# Tuning a minibinder against the flagellar protein FliT

Target, FliT from Pseudomonadota: MNQIFANLNKLENQMQAAFSNQSWDEVEGVDDSINQYCRELMSLVDRGQVDEADAKQAMDNVMALYRSLIELLKSRKDQAGSQLKRLQSEKEAIRQYSRSTFCK

Starting minibinder, 82 residues: MSARDVPPEARESARRAIEEVLEIIYGFREELGEYPAIAPNPERNEMIINWAILRLARERGISLEVAREVILEVLEEVLAEE

Co-folded model of the target and the binder:
Amino acid sequence: MNQIFANLNKLENQMQAAFSNQSWDEVEGVDDSINQYCRELMSLVDRGQVDEADAKQAMDNVMALYRSLIELLKSRKDQAGSQLKRLQSEKEAIRQYSRSTFCK
Amino acid sequence: MSARDVPPEARESARRAIEEVLEIIYGFREELGEYPAIAPNPERNEMIINWAILRLARERGISLEVAREVILEVLEEVLAEE
Repeated sequence: MNQIFANLNKLENQMQAAFSNQSWDEVEGVDDSINQYCRELMSLVDRGQVDEADAKQAMDNVMALYRSLIELLKSRKDQAGSQLKRLQSEKEAIRQYSRSTFCK
Repeated sequence: MSARDVPPEARESARRAIEEVLEIIYGFREELGEYPAIAPNPERNEMIINWAILRLARERGISLEVAREVILEVLEEVLAEE
């Protein structure tokens, strides 16, 4: 229990450092690790083995990190190739996640 | 309690949380052209949606099961509006 929170905190620090160093392969790996730990955390919450308030705080920290990363990307200003289309496949992926993941 | 039985304030809170979820998910998508190492990731989308569920449950004092149903229902409504 306590170890998952400590591991998340270490990964958040690693992400900040990797981003500052522009070590993009490390950023990708840390992102994958954060997502895995957050999935495990939610499983523990669903089983009642982790306090919901502690889990919320941990995930609030991850979201604050990710928002700061988005802001850094925006400040570097690469608009030309990133024009978005809200792709139908992205919306469908979110819906498929909703149907298949939360049925239990 | 079912998702239809939640107070209107809980549904309004869910809508705000979903709007924040979409801002994060679409924010990374808008910036992908410069940083391909931060590609679209279904696991990250799942994480962000789970965050909204936890947030709603804590803010409104409802169970995770009810919060999950409300978040998913409101998410579909917001996506249909776009």

The site lay across FliT's helices, where hydrophobic residues such as Trp24, Met59, Met63, Tyr66 and Ile70 sat among charged ones, including Asp31, Arg39, Asp46 and Arg67. The three-helix binder covered it mainly with its first two helices and the loop between them. All structures and binding effects described here were computed, not measured.

Each variant mutated the incumbent, the best binder so far, and its mutations were carried forward only if it became the new incumbent.

## Variant 1

Arg44 to Ala shortened a helix 2 residue that formed a salt bridge with FliT Asp31 and lay against FliT Asn35 and Tyr66. Predicted binding was far weaker. Alanine only grazed Asn35 and the binder shifted, suggesting that arginine's charge and reach had helped anchor it.

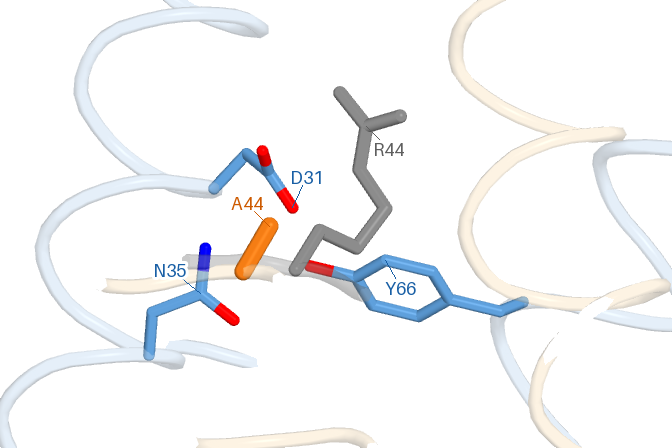
Arg44 to Ala, with the old side chain gray, the new one orange, and FliT Asp31, Asn35 and Tyr66 blue. Dashes in these pictures mark polar contacts in a single prediction; the text follows the consensus of the predictions, so the two can differ.

## Variant 2

Leu22 to Val changed a helix 1 residue that brushed FliT Ile94, and Glu82 to Trp replaced the terminal salt bridge partner of FliT Lys91. The pair was expected to hurt. Valine made no stable contact, while tryptophan rested on FliT Leu87, perhaps a poor exchange for a charge pair.

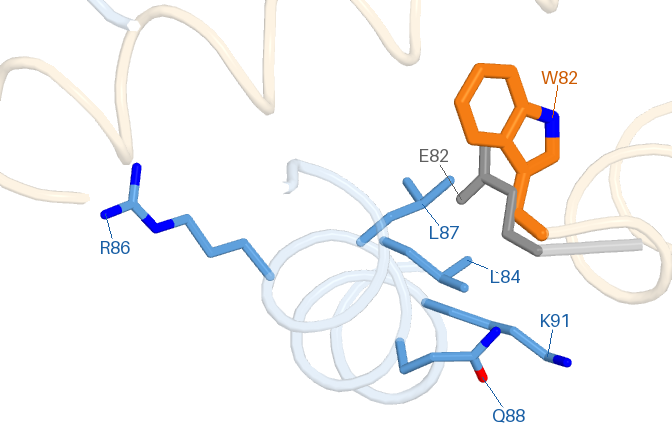
Glu82 to Trp near FliT Leu87 and Lys91.

## Variant 3

Glu43 to Ile, in helix 2, replaced an acid paired with FliT Arg39. It was predicted to be tolerated, without gain. Isoleucine lay against FliT Asn35 and Arg39, so packing may have compensated for the salt bridge.

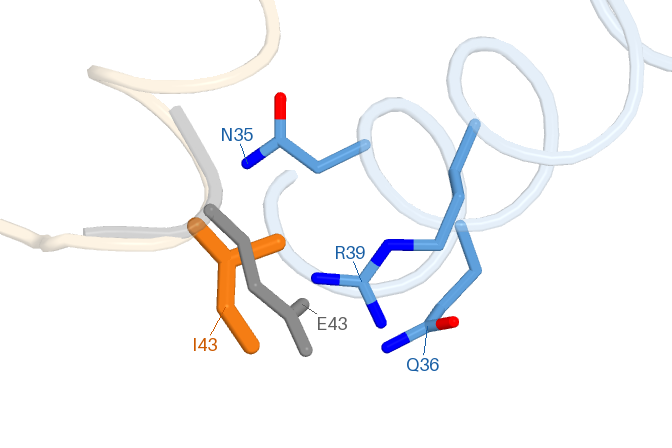
Glu43 to Ile beside FliT Asn35, Gln36 and Arg39.

## Variant 4

Arg29 to Ile, in helix 1, and Arg44 to Leu replaced the salt bridge partners of FliT Glu90 and Asp31, respectively. Modelled binding weakened. Ile29 had no lasting contact, and Leu44 kept only FliT Tyr66. Since variant 3 had lost the Glu90 bridge harmlessly, position 44 was the likelier cause.

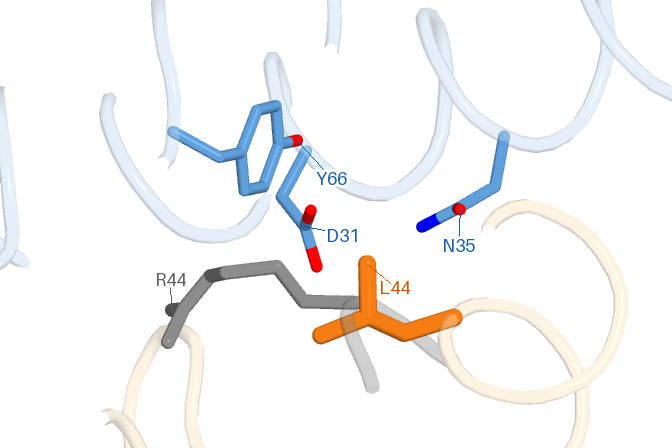
Arg44 to Leu with FliT Asp31, Asn35 and Tyr66.

## Variant 5

Glu31 to Phe altered a helix 1 residue lying against FliT Leu73 and Lys74. The mutation was predicted to be advantageous, and this variant became the incumbent. The ring kept both contacts and added FliT Lys77. Lysine carries its charge on a long hydrocarbon stem, and those stems, together with the leucine, probably suited an aromatic partner.

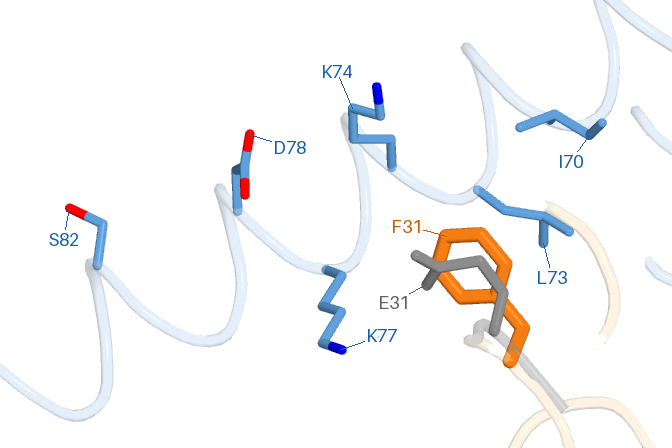
Glu31 to Phe among FliT Leu73, Lys74 and Lys77.

## Variant 6

Glu30 to Gln, in helix 1, came with Glu43 to Leu and Met47 to Ala in helix 2. In the incumbent, Glu30 paired with FliT Lys77, Glu43 touched FliT Asn35, and Met47 nestled among FliT Asn35, Cys38, Val62, Met63 and Tyr66. Predicted binding was stronger, and all three mutations entered the incumbent.

Gln30 made a backbone hydrogen bond with FliT Lys77, Leu43 only skimmed the target, and Ala47 retained FliT Cys38. Binder Asn41 gained hydrogen bonds to FliT Asp31 and Asp32, possibly offsetting the lost packing, but no single mutation could be credited.

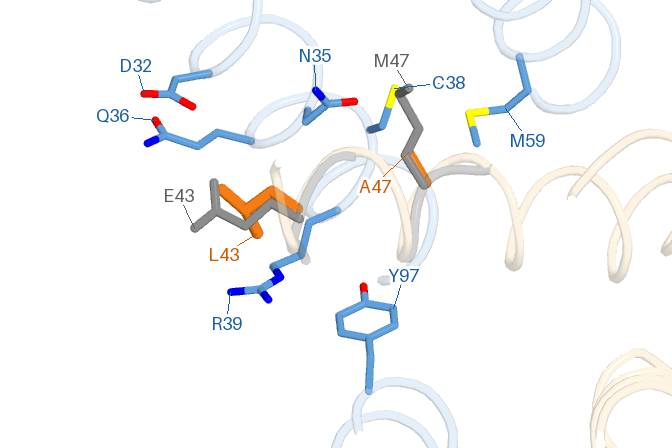
Met47 to Ala and Glu43 to Leu near FliT Asn35, Cys38 and Arg39, with the old binder overlaid on the new pose.

## Variant 7

Tyr35 to Arg replaced a loop ring resting on FliT Trp24 and Leu73, while Asn50 to Ser shortened a helix 2 residue touching FliT Met42 and Phe102. The combination was predicted to be very damaging. Arg35 kept only Trp24, Ser50 only Met42, and the binder moved. Either loss of packing could have been responsible.

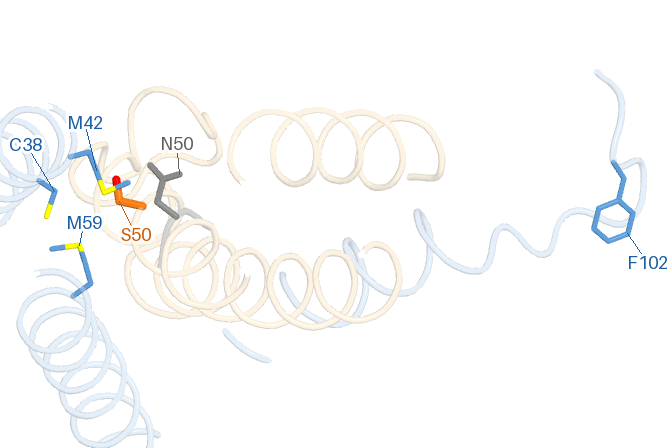
Asn50 to Ser near FliT Met42 and Phe102.

## Variant 8

Ile24 to Asp put an acid where helix 1 met FliT Met63, Arg67 and Ile70. It was expected to hurt badly. In a shifted pose, aspartate kept Ile70 and paired with FliT Lys74 but approached FliT Glu71. Lost hydrophobic packing and charge repulsion probably outweighed the new salt bridge.

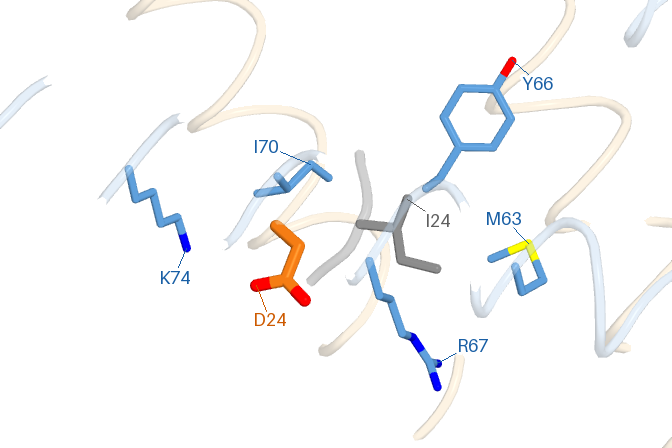
Ile24 to Asp among FliT Met63, Arg67, Ile70 and Lys74.

## Variant 9

Helix 2 received Ala47 to Met, Arg55 to Glu and Arg58 to Glu. Ala47 had touched FliT Cys38, both arginines FliT Lys56, and Arg58 also FliT Glu52 and Ala53. Predicted binding was about the same, so the incumbent stayed.

The binder shifted, Met47 added FliT Met59, Val62 and Tyr66, and both glutamates paired with Lys56. However, Glu55 sat near FliT Asp60 and position 58 lost its packing, so gains and costs may have cancelled.

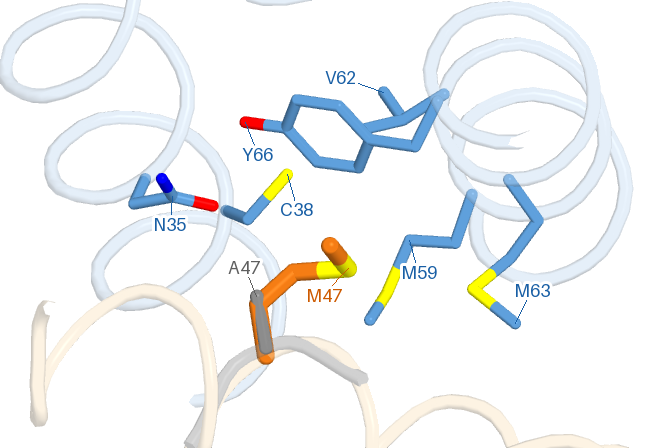
Ala47 to Met with FliT Cys38, Met59, Val62 and Tyr66.

## Variant 10

Pro42 to Val and Leu54 to Ala, in helix 2, joined Ala80 to Glu in helix 3. Proline had touched FliT Tyr97, leucine had covered FliT Met42, Ala55, Lys56 and Met59, and alanine had grazed FliT Lys91 and Arg95. Predicted binding fell sharply, and the binder could not be placed reliably. Losing leucine's broad contact was one plausible cause.

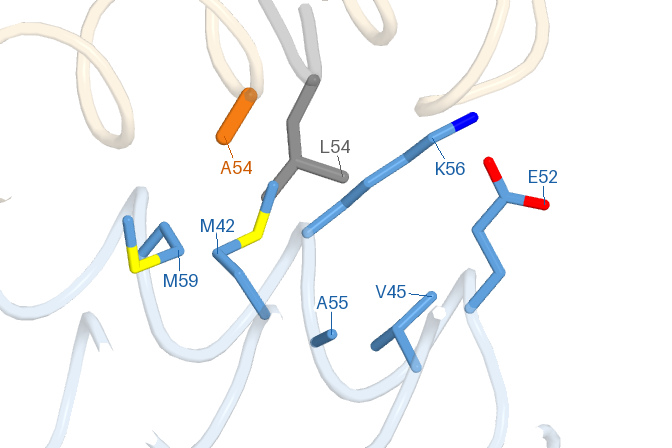
Leu54 to Ala near FliT Met42, Ala55, Lys56 and Met59.

## Variant 11

Ala47 to Arg and Glu82 to Phe changed residues touching FliT Cys38 and Lys91, respectively. They were predicted to be severely damaging. No trustworthy pose emerged to explain this, although a charge at position 47 would probably fit poorly in its largely hydrophobic surroundings.

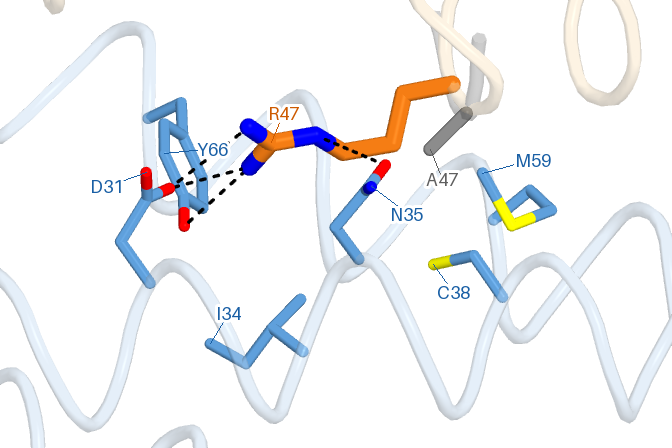
Ala47 to Arg near FliT Cys38, Met59 and Tyr66.

## Variant 12

Leu32 to Met changed a helix 1 residue with no stable target contact, and Ala47 to Met restored the original side chain beside FliT Cys38. The pair was expected to help, giving a new incumbent.

Met32 still had no regular partner, whereas Met47 reached FliT Cys38, Met59, Val62, Met63 and Tyr66. Filling that patch may have contributed, but the mutation was never tested alone, and variant 6 had improved while removing this methionine.

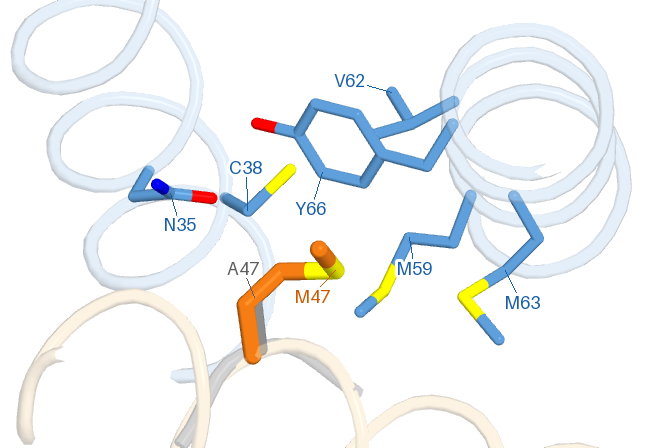
Ala47 to Met among FliT Cys38, Met59, Val62, Met63 and Tyr66.

## Variant 13

Glu20 to Gln neutralized the helix 1 salt bridge partner of FliT Arg67. Computed binding hardly changed. Glutamine hydrogen-bonded to the same arginine, apparently an adequate substitute.

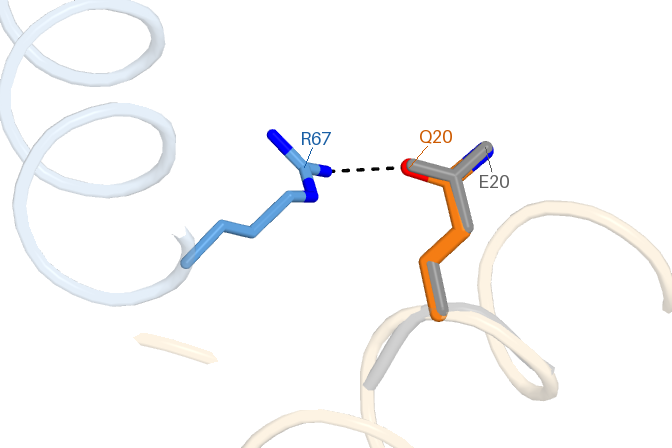
Glu20 to Gln beside FliT Arg67, with the old binder overlaid on the new pose.

## Variant 14

Glu46 to Leu replaced a helix 2 acid paired with FliT Arg39, and Asn50 to Arg enlarged the residue against FliT Met42. Predicted binding was much weaker, with no dependable pose. Removing an acid while adding a bulky cation near Arg39 may have been unfavorable.

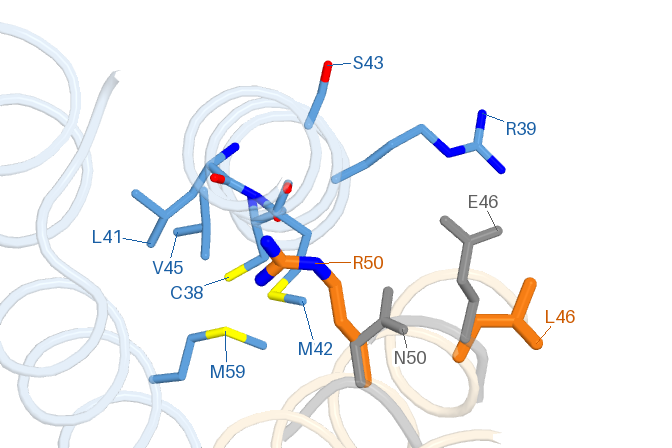
Asn50 to Arg and Glu46 to Leu near FliT Arg39 and Met42, with the variant overlaid on the earlier pose.

## Variant 15

This variant combined Tyr35 to Arg, Leu43 to Glu and Arg55 to Glu. Tyrosine had contacted FliT Trp24 and Leu73; leucine, FliT Asn35, Gln36 and Arg39; and arginine, FliT Lys56. The set was expected to hurt greatly.

The binder shifted and Arg35 lost steady contact. Glu43 paired with FliT Arg39, and Glu55 with FliT Lys56, though close to FliT Asp60. Both glutamates had appeared before without a large penalty, pointing to the missing tyrosine.

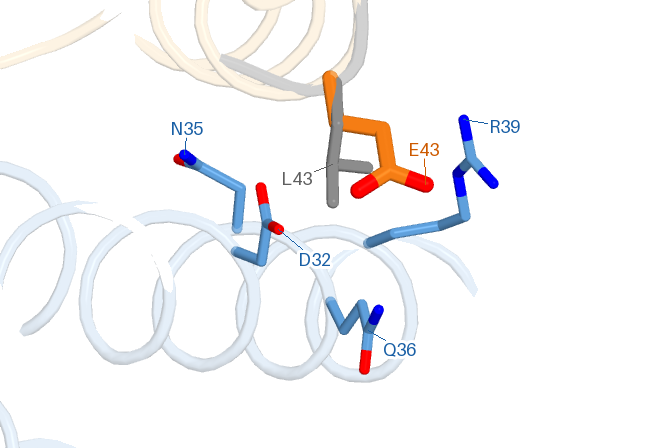
Leu43 to Glu near FliT Asn35 and Arg39, with the old binder overlaid on the new pose.

## Variant 16

Glu20 to His again replaced the partner of FliT Arg67. It was predicted to be tolerated, leaving the incumbent in place. Histidine merely brushed FliT Met63 and Arg67, suggesting that this salt bridge contributed little.

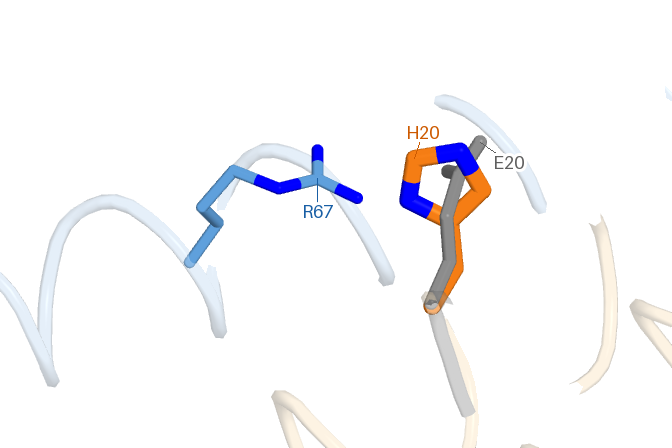
Glu20 to His beside FliT Arg67.

## Variant 17

Ala37 to Leu enlarged a loop residue on FliT Trp24, and Arg68 to Lys changed the helix 3 salt bridge partner of FliT Asp46. Modelled binding was far weaker. Leu37 met FliT Phe19 and Val27, binder Ile38 lost Phe19, and Lys68 held no stable contact. Loop crowding or lysine's shorter reach could have explained the decline.

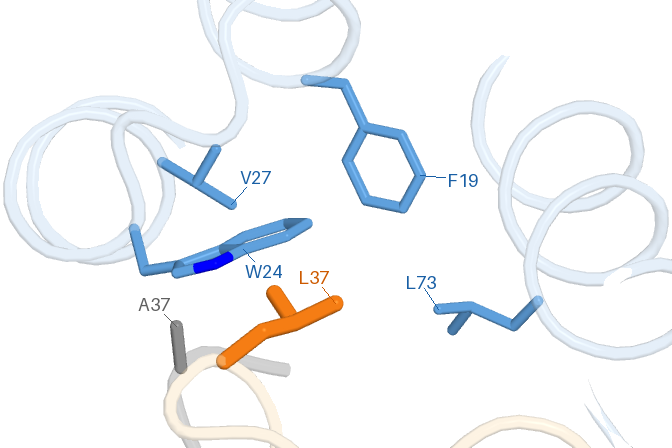
Ala37 to Leu near FliT Phe19, Trp24 and Val27, with the old binder overlaid on the new pose.

## Variant 18

Leu43 to Met, Arg44 to His and Arg58 to Ala all lay in helix 2. Leu43 had touched FliT Asn35, Gln36 and Arg39; Arg44, FliT Asp31, Asn35 and Tyr66; and Arg58, FliT Glu52, Ala53 and Lys56. The trio was predicted to be highly damaging.

In a shifted pose, Met43 preserved its contacts, His44 kept only a hydrogen bond to FliT Asp31, and Ala58 only FliT Lys56. This again fitted an anchoring role for Arg44, without isolating it.

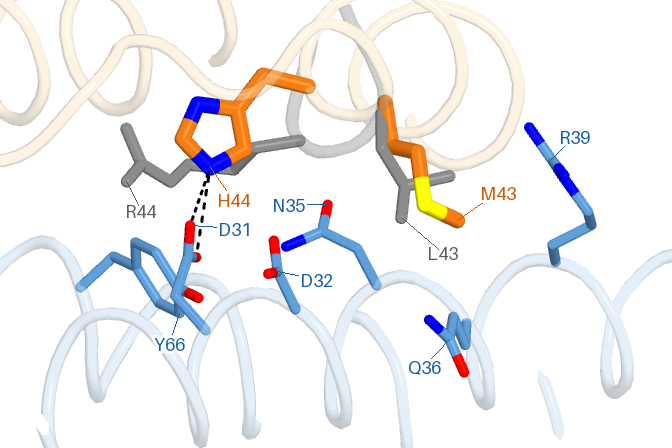
Leu43 to Met and Arg44 to His near FliT Asp31, Asn35, Arg39 and Tyr66.

## Variant 19

Leu54 to Ile moved the branch point of a side chain resting on FliT Glu52, Ala55 and Lys56. Predicted binding was essentially unchanged. Isoleucine kept the same partners, presumably because its size and hydrophobicity were similar.

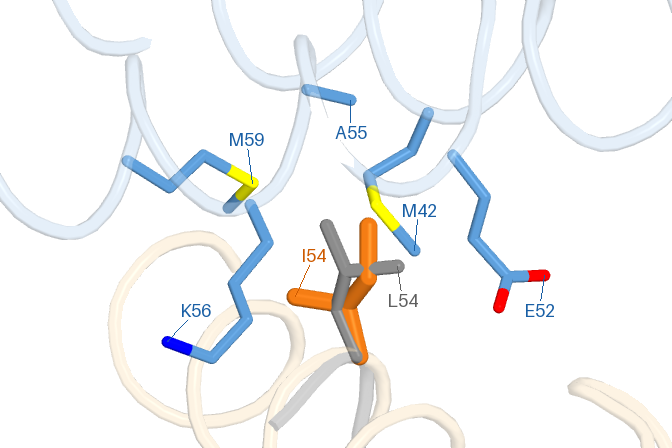
Leu54 to Ile beside FliT Glu52, Ala55 and Lys56.

## The final design

Variant 12 was the best overall, with predicted binding far stronger than at the start. It carried Glu30 to Gln, Glu31 to Phe, Leu32 to Met and Glu43 to Leu, with Met47 restored.

Final sequence: MSARDVPPEARESARRAIEEVLEIIYGFRQFMGEYPAIAPNPLRNEMIINWAILRLARERGISLEVAREVILEVLEEVLAEE

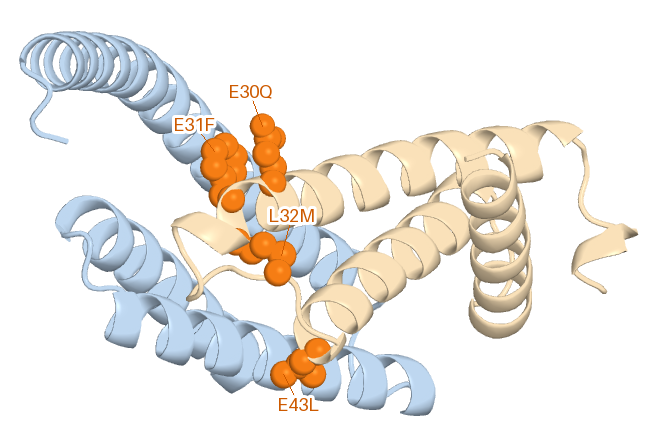
The final complex, with FliT pale blue, the binder pale orange and side chains differing from the start as orange spheres.

## What FliT wants from a binder

The predictions favored a hydrophobic binder face, with Ile24 and Phe28 against FliT Ile70 and its neighbors, and Tyr35 on FliT Trp24 and Leu73. An aromatic ring at position 31 gave the only gain traced to a single mutation. Along helix 2, the best design placed Met47, Ile48 and Trp51 around FliT Met63, although the last two were never varied. Position 54 accepted leucine or isoleucine.

Among charged contacts, the predictions most clearly favored binder Arg44 opposite FliT Asp31. Binder Glu46 and Arg68, facing FliT Arg39 and Asp46, also seemed worth keeping, though they changed only alongside other mutations. Positions 20 and 43 were permissive.

The predictions argued against an acid at position 24 and, less certainly, against arginine at 35, 47 or 50, added bulk at 37, or alanine at 54. They generally favored preserving hydrophobic packing over trading it for a new salt bridge.